Target, the ATP synthase epsilon chain from Pseudomonadota: MRLRLTSLGEVLIDAEVKSVRAEDGSGAFGILPRHVDFLTALSVGVLTWHDTDNTAHHCAVRGGVLTVNDGDVAVATREGVVDDDLNHLESTVLASFRSRDEEEQKARLGGHQLGLRVAREILRYLNPGRGGLP

Starting binder, a nanobody (VHH): QVKLEESGGGLVQAGGSLRLSCAASGRTDIIVLAGWFRQTPGKERELVAAIVLDSGFRHYADSVKGRFTISRDNAKSTVYLQMNSLKPEDTAVYYCAAVSIDLTEAYWGPGTQVTVSS

Predicted starting complex, target first:
Amino acid sequence: MRLRLTSLGEVLIDAEVKSVRAEDGSGAFGILPRHVDFLTALSVGVLTWHDTDNTAHHCAVRGGVLTVNDGDVAVATREGVVDDDLNHLESTVLASFRSRDEEEQKARLGGHQLGLRVAREILRYLNPGRGGLP
Amino acid sequence: QVKLEESGGGLVQAGGSLRLSCAASGRTDIIVLAGWFRQTPGKERELVAAIVLDSGFRHYADSVKGRFTISRDNAKSTVYLQMNSLKPEDTAVYYCAAVSIDLTEAYWGPGTQVTVSS
């Protein structure tokens, strides 16, 4: 199973993996090989994958989307930080991400309901039990 | 800010084909999702097809599956809708839409008329 993670066009992860664990608005979920096609909106959180040697790797992500397409996993995020130290990611990096999202949300003129509808239509159709948005 | 402009609409006979294009300009690097909606008078705007620009993940409404194909050219910041085997019920205004990567902003084109005559 292939995992490709990009941050605004830059490839941060491109690897063969045995599993991926991520988090969306409905909570944490896992992806194994032969997973059905899937699209979801990612929360601020840590994406974890196991490589072919079953070693765990971690990347903090600042929102974005995750897709499973023909068994391959693709992630597009605003910002990713790869680090072997999960405690650092969870305690320091995620706090920084959440603070930046809060600051940007306050500066932004209100959320746009129509953008949420486009994303919700896609998510609802392909994964009705996990169609949450951040 | 992002601006979207559609092209390729027009009049076509049933069974014919059209290709719609949606060119994006401005901050196109922040866009993660794009798609096509359509609207007939007196009805709500409905999703036709959508694509995740990075992965190429595609979704189609049941009414167009097998006849329409969404695609993208990221280098040109352009999304396409190839419409084959057109039917009179495909007659509508077709709108291009795009969504920012944080899923908080949506952008719409002005729309392009597609008319399918029997």

The site combines target strands, bearing Leu39, Val65, Thr67 and Ala76, with a helical stretch bearing Arg108, Val118 and Ile122. Numbering is sequential along each chain, not by an antibody scheme. All structures and outcomes here are model predictions, untested by experiment. Each candidate carries replacements in the parent, the best binder so far.

## Candidate 1

Problem: Up, down or flat: how do D54H and I101S affect predicted binding?

Solution: Down. In the parent, CDR2's Asp54 forms a salt bridge with target Arg4 and a hydrogen bond to Thr6, while CDR3's Ile101 rests on target Leu8, Ala76, Thr77 and Arg78. The candidate has no reliable pose, so contacts cannot show which replacement hurts.

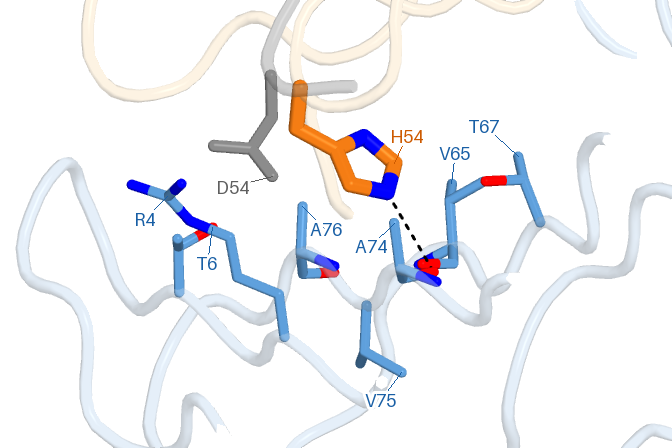
D54H near target Arg4, Thr6 and Ala76, with the old side chain gray, the new one orange and target residues blue. In every panel, a dashed line is a polar contact in that particular model; only those that persist from model to model count as bonds in the text.

## Candidate 2

Problem: How does I101V fare against the parent in the model?

Solution: About equally, so the parent stays. The shorter valine loses target Leu8 but keeps Ala76, Thr77 and Arg78, and binder Asp54 slips off target Ala76. Isoleucine's extra carbon appears dispensable.

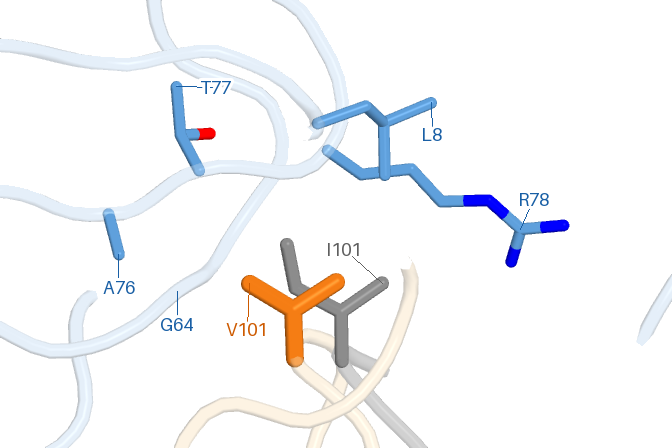
I101V beside target Leu8, Ala76, Thr77 and Arg78.

## Candidate 3

Problem: If D29L and T104R are made, does predicted binding suffer?

Solution: No, it improves, and this becomes the parent. Position 29 in CDR1 only grazes target Leu8 either way. In CDR3, Thr104 had packing against target Arg108 and a backbone hydrogen bond with His112; Arg104 lies against target Gln105 instead. Binder Glu105 gains a salt bridge to target Arg108, which may explain the improvement, though neither replacement is isolated.

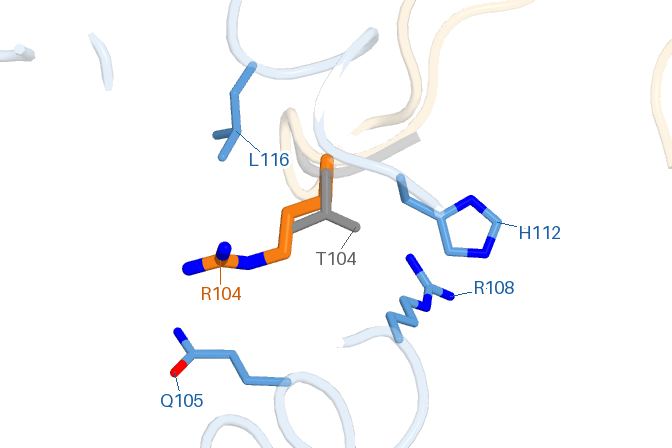
T104R near target Gln105, Arg108 and His112.

## Candidate 4

Problem: Do V32M, H59W and I101H send predicted binding up, down or nowhere?

Solution: Far down, with no trustworthy pose. In the parent, Val32 in CDR1 meets target Val65, His59 in CDR2 meets target Tyr125 and Leu126, and Ile101 sits by target Ala76. All three replacements add bulk, so crowding is plausible but unconfirmed.

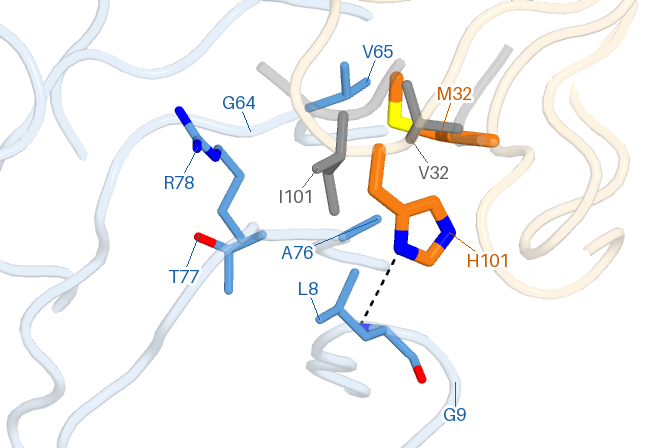
I101H and V32M near target Val65, Ala76 and Arg78.

## Candidate 5

Problem: What is the prediction for L29F, L33F and F57W?

Solution: The candidate fares worse. Phe29 still only brushes target Leu8. In CDR1, Phe33 adds target Leu39 and Val65 to leucine's contact with Ile122, but binder Leu47 loses that Ile122 and binder Val52 loses Leu39. In CDR2, Trp57 keeps target Leu39, Thr67 and Leu126 while dropping Asp37, Phe38, Val68 and Asn69. The added rings may displace their neighbors, though the blame cannot be divided.

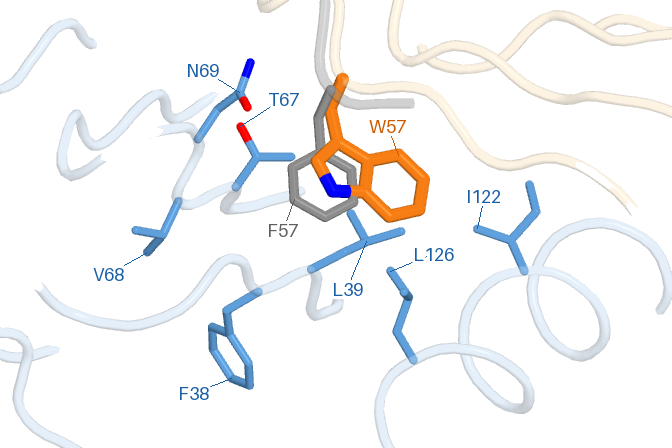
F57W beside target Leu39, Thr67 and Leu126.

## Candidate 6

Problem: Would V32Q, L33A and F57P harm modelled binding?

Solution: Yes, severely, and no dependable pose emerges. The parent's Val32, Leu33 and Phe57 cover target Val65, Ile122 and the patch around Leu39, respectively. Glutamine is polar, alanine is short and proline constrains the backbone, so any of them could undermine this nonpolar packing.

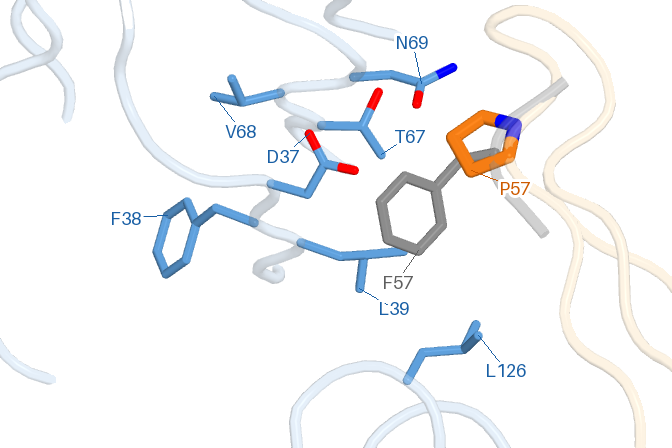
F57P near target Phe38, Leu39 and Thr67.

## Candidate 7

Problem: With F57W and S100D, is predicted binding up, down or flat?

Solution: Flat, and neither is kept. Trp57 touches fewer residues than phenylalanine, retaining target Thr67, Asn69 and Leu126, but hydrogen-bonds to the backbone of Val68. In CDR3, Asp100 bridges to target Arg108, where serine had no steady partner. Binder Arg104 also pairs with target Asp101, while binder Arg27 comes close to the like-charged target Arg78. Gains and costs may cancel.

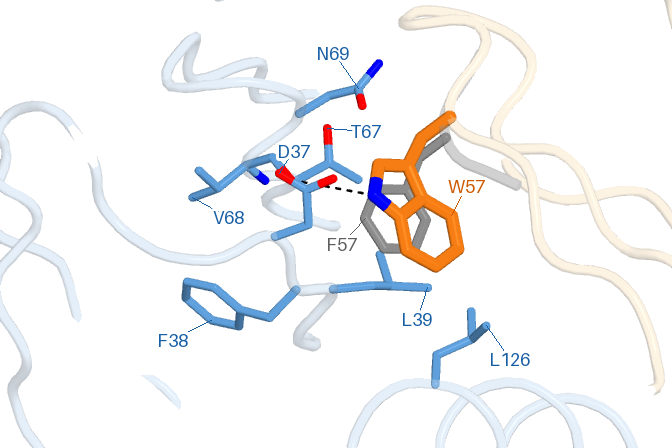
F57W beside target Thr67, Val68, Asn69 and Leu126.

## Candidate 8

Problem: How is the candidate with V52A, D54F and I101V expected to fare?

Solution: Better, making it the new parent. Phe54 gives up aspartate's polar bonds to target Arg4 and Thr6 and spreads across Val65, Thr67, Ala74, Val75 and Ala76, a largely nonpolar strand surface suited to a ring. Ala52 in CDR2 mostly withdraws from target Leu39 and Thr67, perhaps making room. Val101 holds only target Thr77 and Arg78, and binder Val32 shifts from target Val65 to Ala76. Since I101V alone was neutral earlier, the CDR2 pair is the likelier source of the gain.

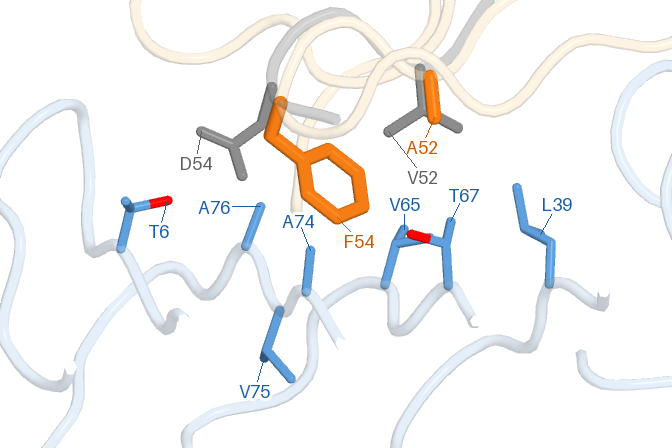
D54F and V52A near target Leu39, Val65, Thr67 and Ala76.

## Candidate 9

Problem: If L33Y, L103A and R104I are made, does binding suffer in the model?

Solution: Yes, greatly, and the binder cannot be placed with confidence. The parent's Leu33 and Arg104 touch the target only lightly, whereas Leu103 in CDR3 nestles against target Ala41, Val65 and Leu133. Cutting it to alanine could leave a gap, although the other replacements may contribute.

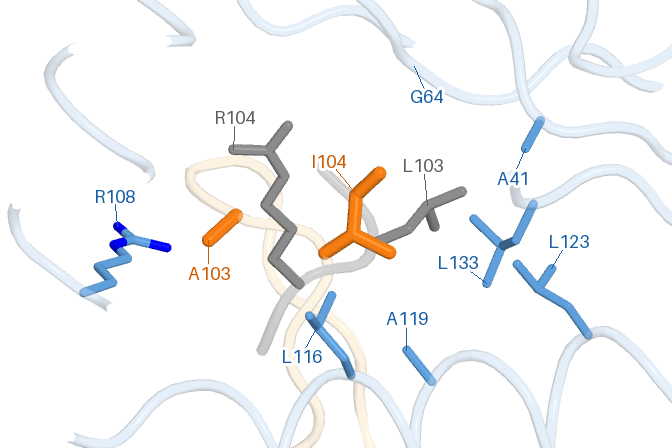
R104I and L103A, laid onto the parent's pose, near target Ala41, Arg108 and Leu133.

## Candidate 10

Problem: Up, down or flat: what does F57W alone do to predicted binding?

Solution: Up, and it is carried forward. Trp57 keeps target Leu39, Thr67 and Asn69, releases Asp37 and Phe38, and reaches Leu126. Binder Ala97 also gains target Val118. The larger ring may better span the gap between strand and helix. Candidates 5 and 7 included this replacement without improving, so its benefit seems to depend on the surrounding residues.

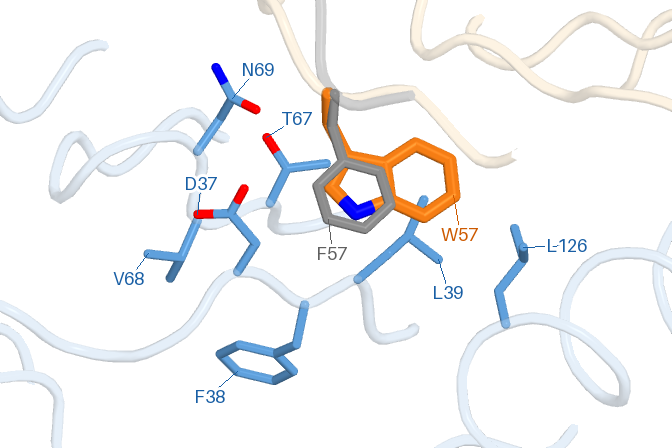
F57W among target Leu39, Thr67, Asn69 and Leu126.

## Candidate 11

Problem: How does I30L compare with the parent in predicted binding?

Solution: About equally, and it is not adopted. Both isomers merely skim target Leu8 from CDR1, so their different branching probably matters little.

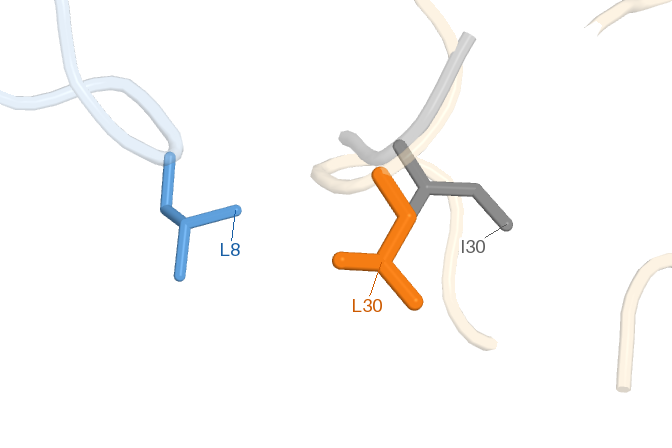
I30L near target Leu8.

## Candidate 12

Problem: Would I30L together with S100D weaken predicted binding?

Solution: No, it holds steady, and the parent stands. Leu30 grazes target Leu8 and Arg78. Asp100 gains only faint contact with target Arg78 and Arg108, while binder Glu105 loses its bridge to that Arg108. Binder Ala97 and Ala106 also leave target Val118 and Gly115, respectively. Another acid here may simply compete for an arginine that already has partners.

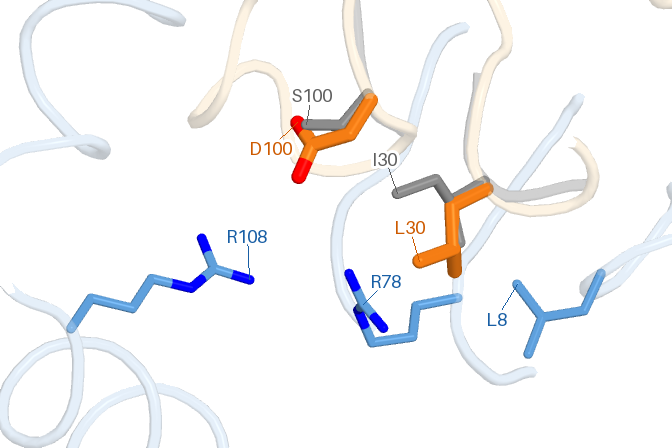
S100D and I30L near target Leu8, Arg78 and Arg108.

## Candidate 13

Problem: Which way do L29V, F54V and W57I move predicted binding?

Solution: Sharply down. Val29 loses leucine's light touch on the target. Val54 keeps only target Ala74 from the ring's broad footprint, and Ile57 keeps target Thr67 and Asn69 but loses Leu39 and Leu126. Binder Ala97 and Val99 both leave target Val118. New contacts from CDR1 do not compensate, suggesting that these smaller side chains cannot cover what the rings do.

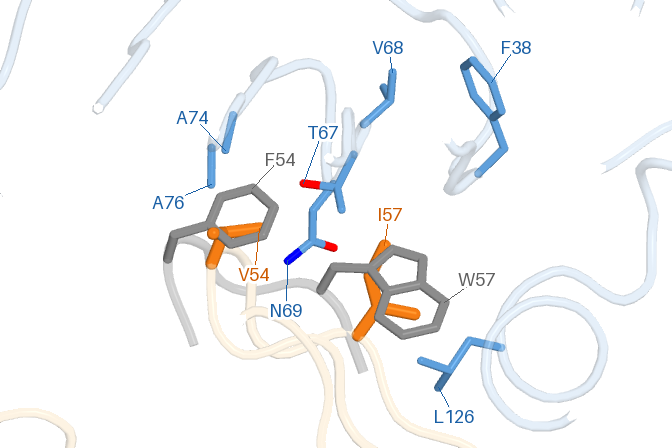
W57I and F54V near target Thr67, Asn69, Ala74 and Leu126.

## Candidate 14

Problem: How does the model expect W57V, V99I and D102Q to fare?

Solution: Far worse. Val57 loses target Leu39 and Leu126. In CDR3, Ile99 adds target Ile122 to valine's contacts with Val118 and Ala119. Neutral Gln102 hydrogen-bonds to target Asp101 and avoids aspartate's like-charge approach to target Glu104, but forfeits its salt bridges to Arg78 and Arg108. The lost ring and the lost charge are both plausible causes.

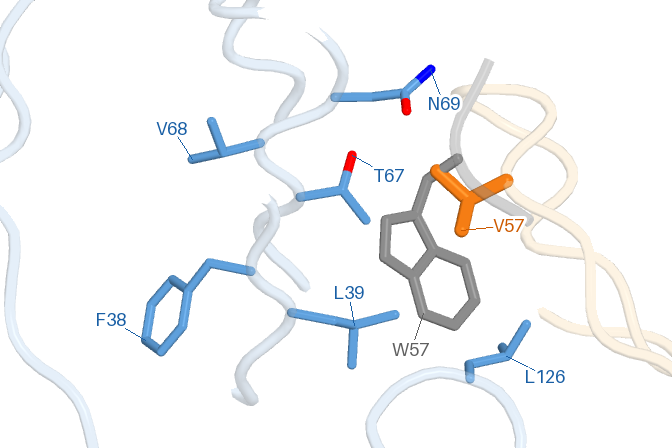
W57V near target Leu39, Thr67, Asn69 and Leu126.

## Candidate 15

Problem: If L29F, F54L and L103I are made, does predicted binding suffer?

Solution: Yes, so the parent remains. Phe29 now packs against target Leu8. Leu54 retains target Ala74 and Val75, gaining Thr6 and a backbone hydrogen bond to Arg4, but abandons Val65, Thr67 and Ala76. Ile103 keeps target Ala41 and Leu133 but loses Val65 and Ala119. Poorer coverage at 54 and 103 may outweigh the new contacts.

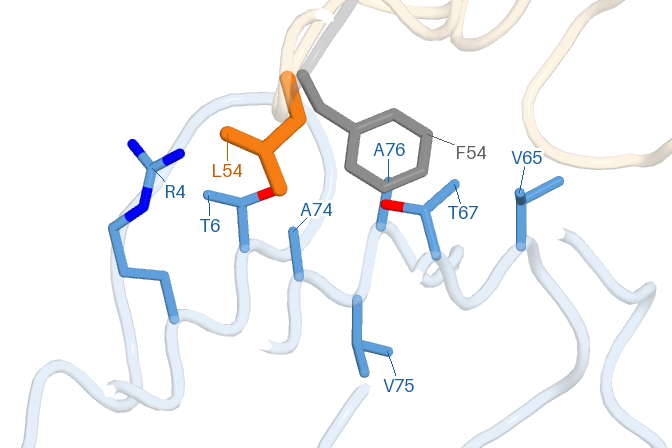
F54L near target Arg4, Thr6, Val65 and Ala76.

## What the target favors

The best design is candidate 10, predicted to bind far better than the start, with a confidently modelled interface. It carries D29L, V52A, D54F, F57W, I101V and T104R.

Its sequence: QVKLEESGGGLVQAGGSLRLSCAASGRTLIIVLAGWFRQTPGKERELVAAIALFSGWRHYADSVKGRFTISRDNAKSTVYLQMNSLKPEDTAVYYCAAVSVDLREAYWGPGTQVTVSS

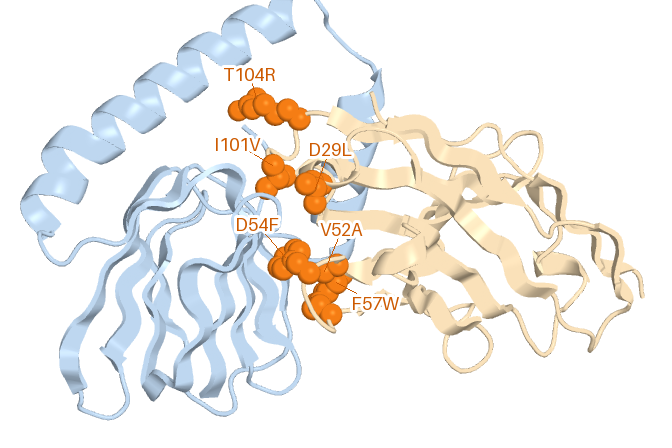
The whole complex, with the target pale blue, the binder pale orange and side chains that differ from the start as orange spheres.

The predictions favor two aromatic residues in CDR2: Phe54, accompanied by a small Ala52, over the target strands around Val65 and Ala76, and Trp57 reaching from target Leu39 to Leu126. Only the tryptophan's benefit is shown in isolation.

In CDR3, they favor Leu103 against target Ala41 and Val65, valine or isoleucine at 101, and acidic Asp102 and Glu105 facing the target's arginines. Binder Phe37, Val99 and Trp108 cover target Val118, while binder Leu33 and Leu47 cover Ile122, all suiting the helix's nonpolar face.

Swapping isoleucine for leucine at 30 or adding an acid at 100 shows no predicted gain. Though the evidence comes from combined replacements, the predictions argue against smaller side chains in place of the rings at 54 and 57, shortening or reshaping Leu103, neutralizing Asp102, polar residues at 101, and extra bulk at 32 or 33.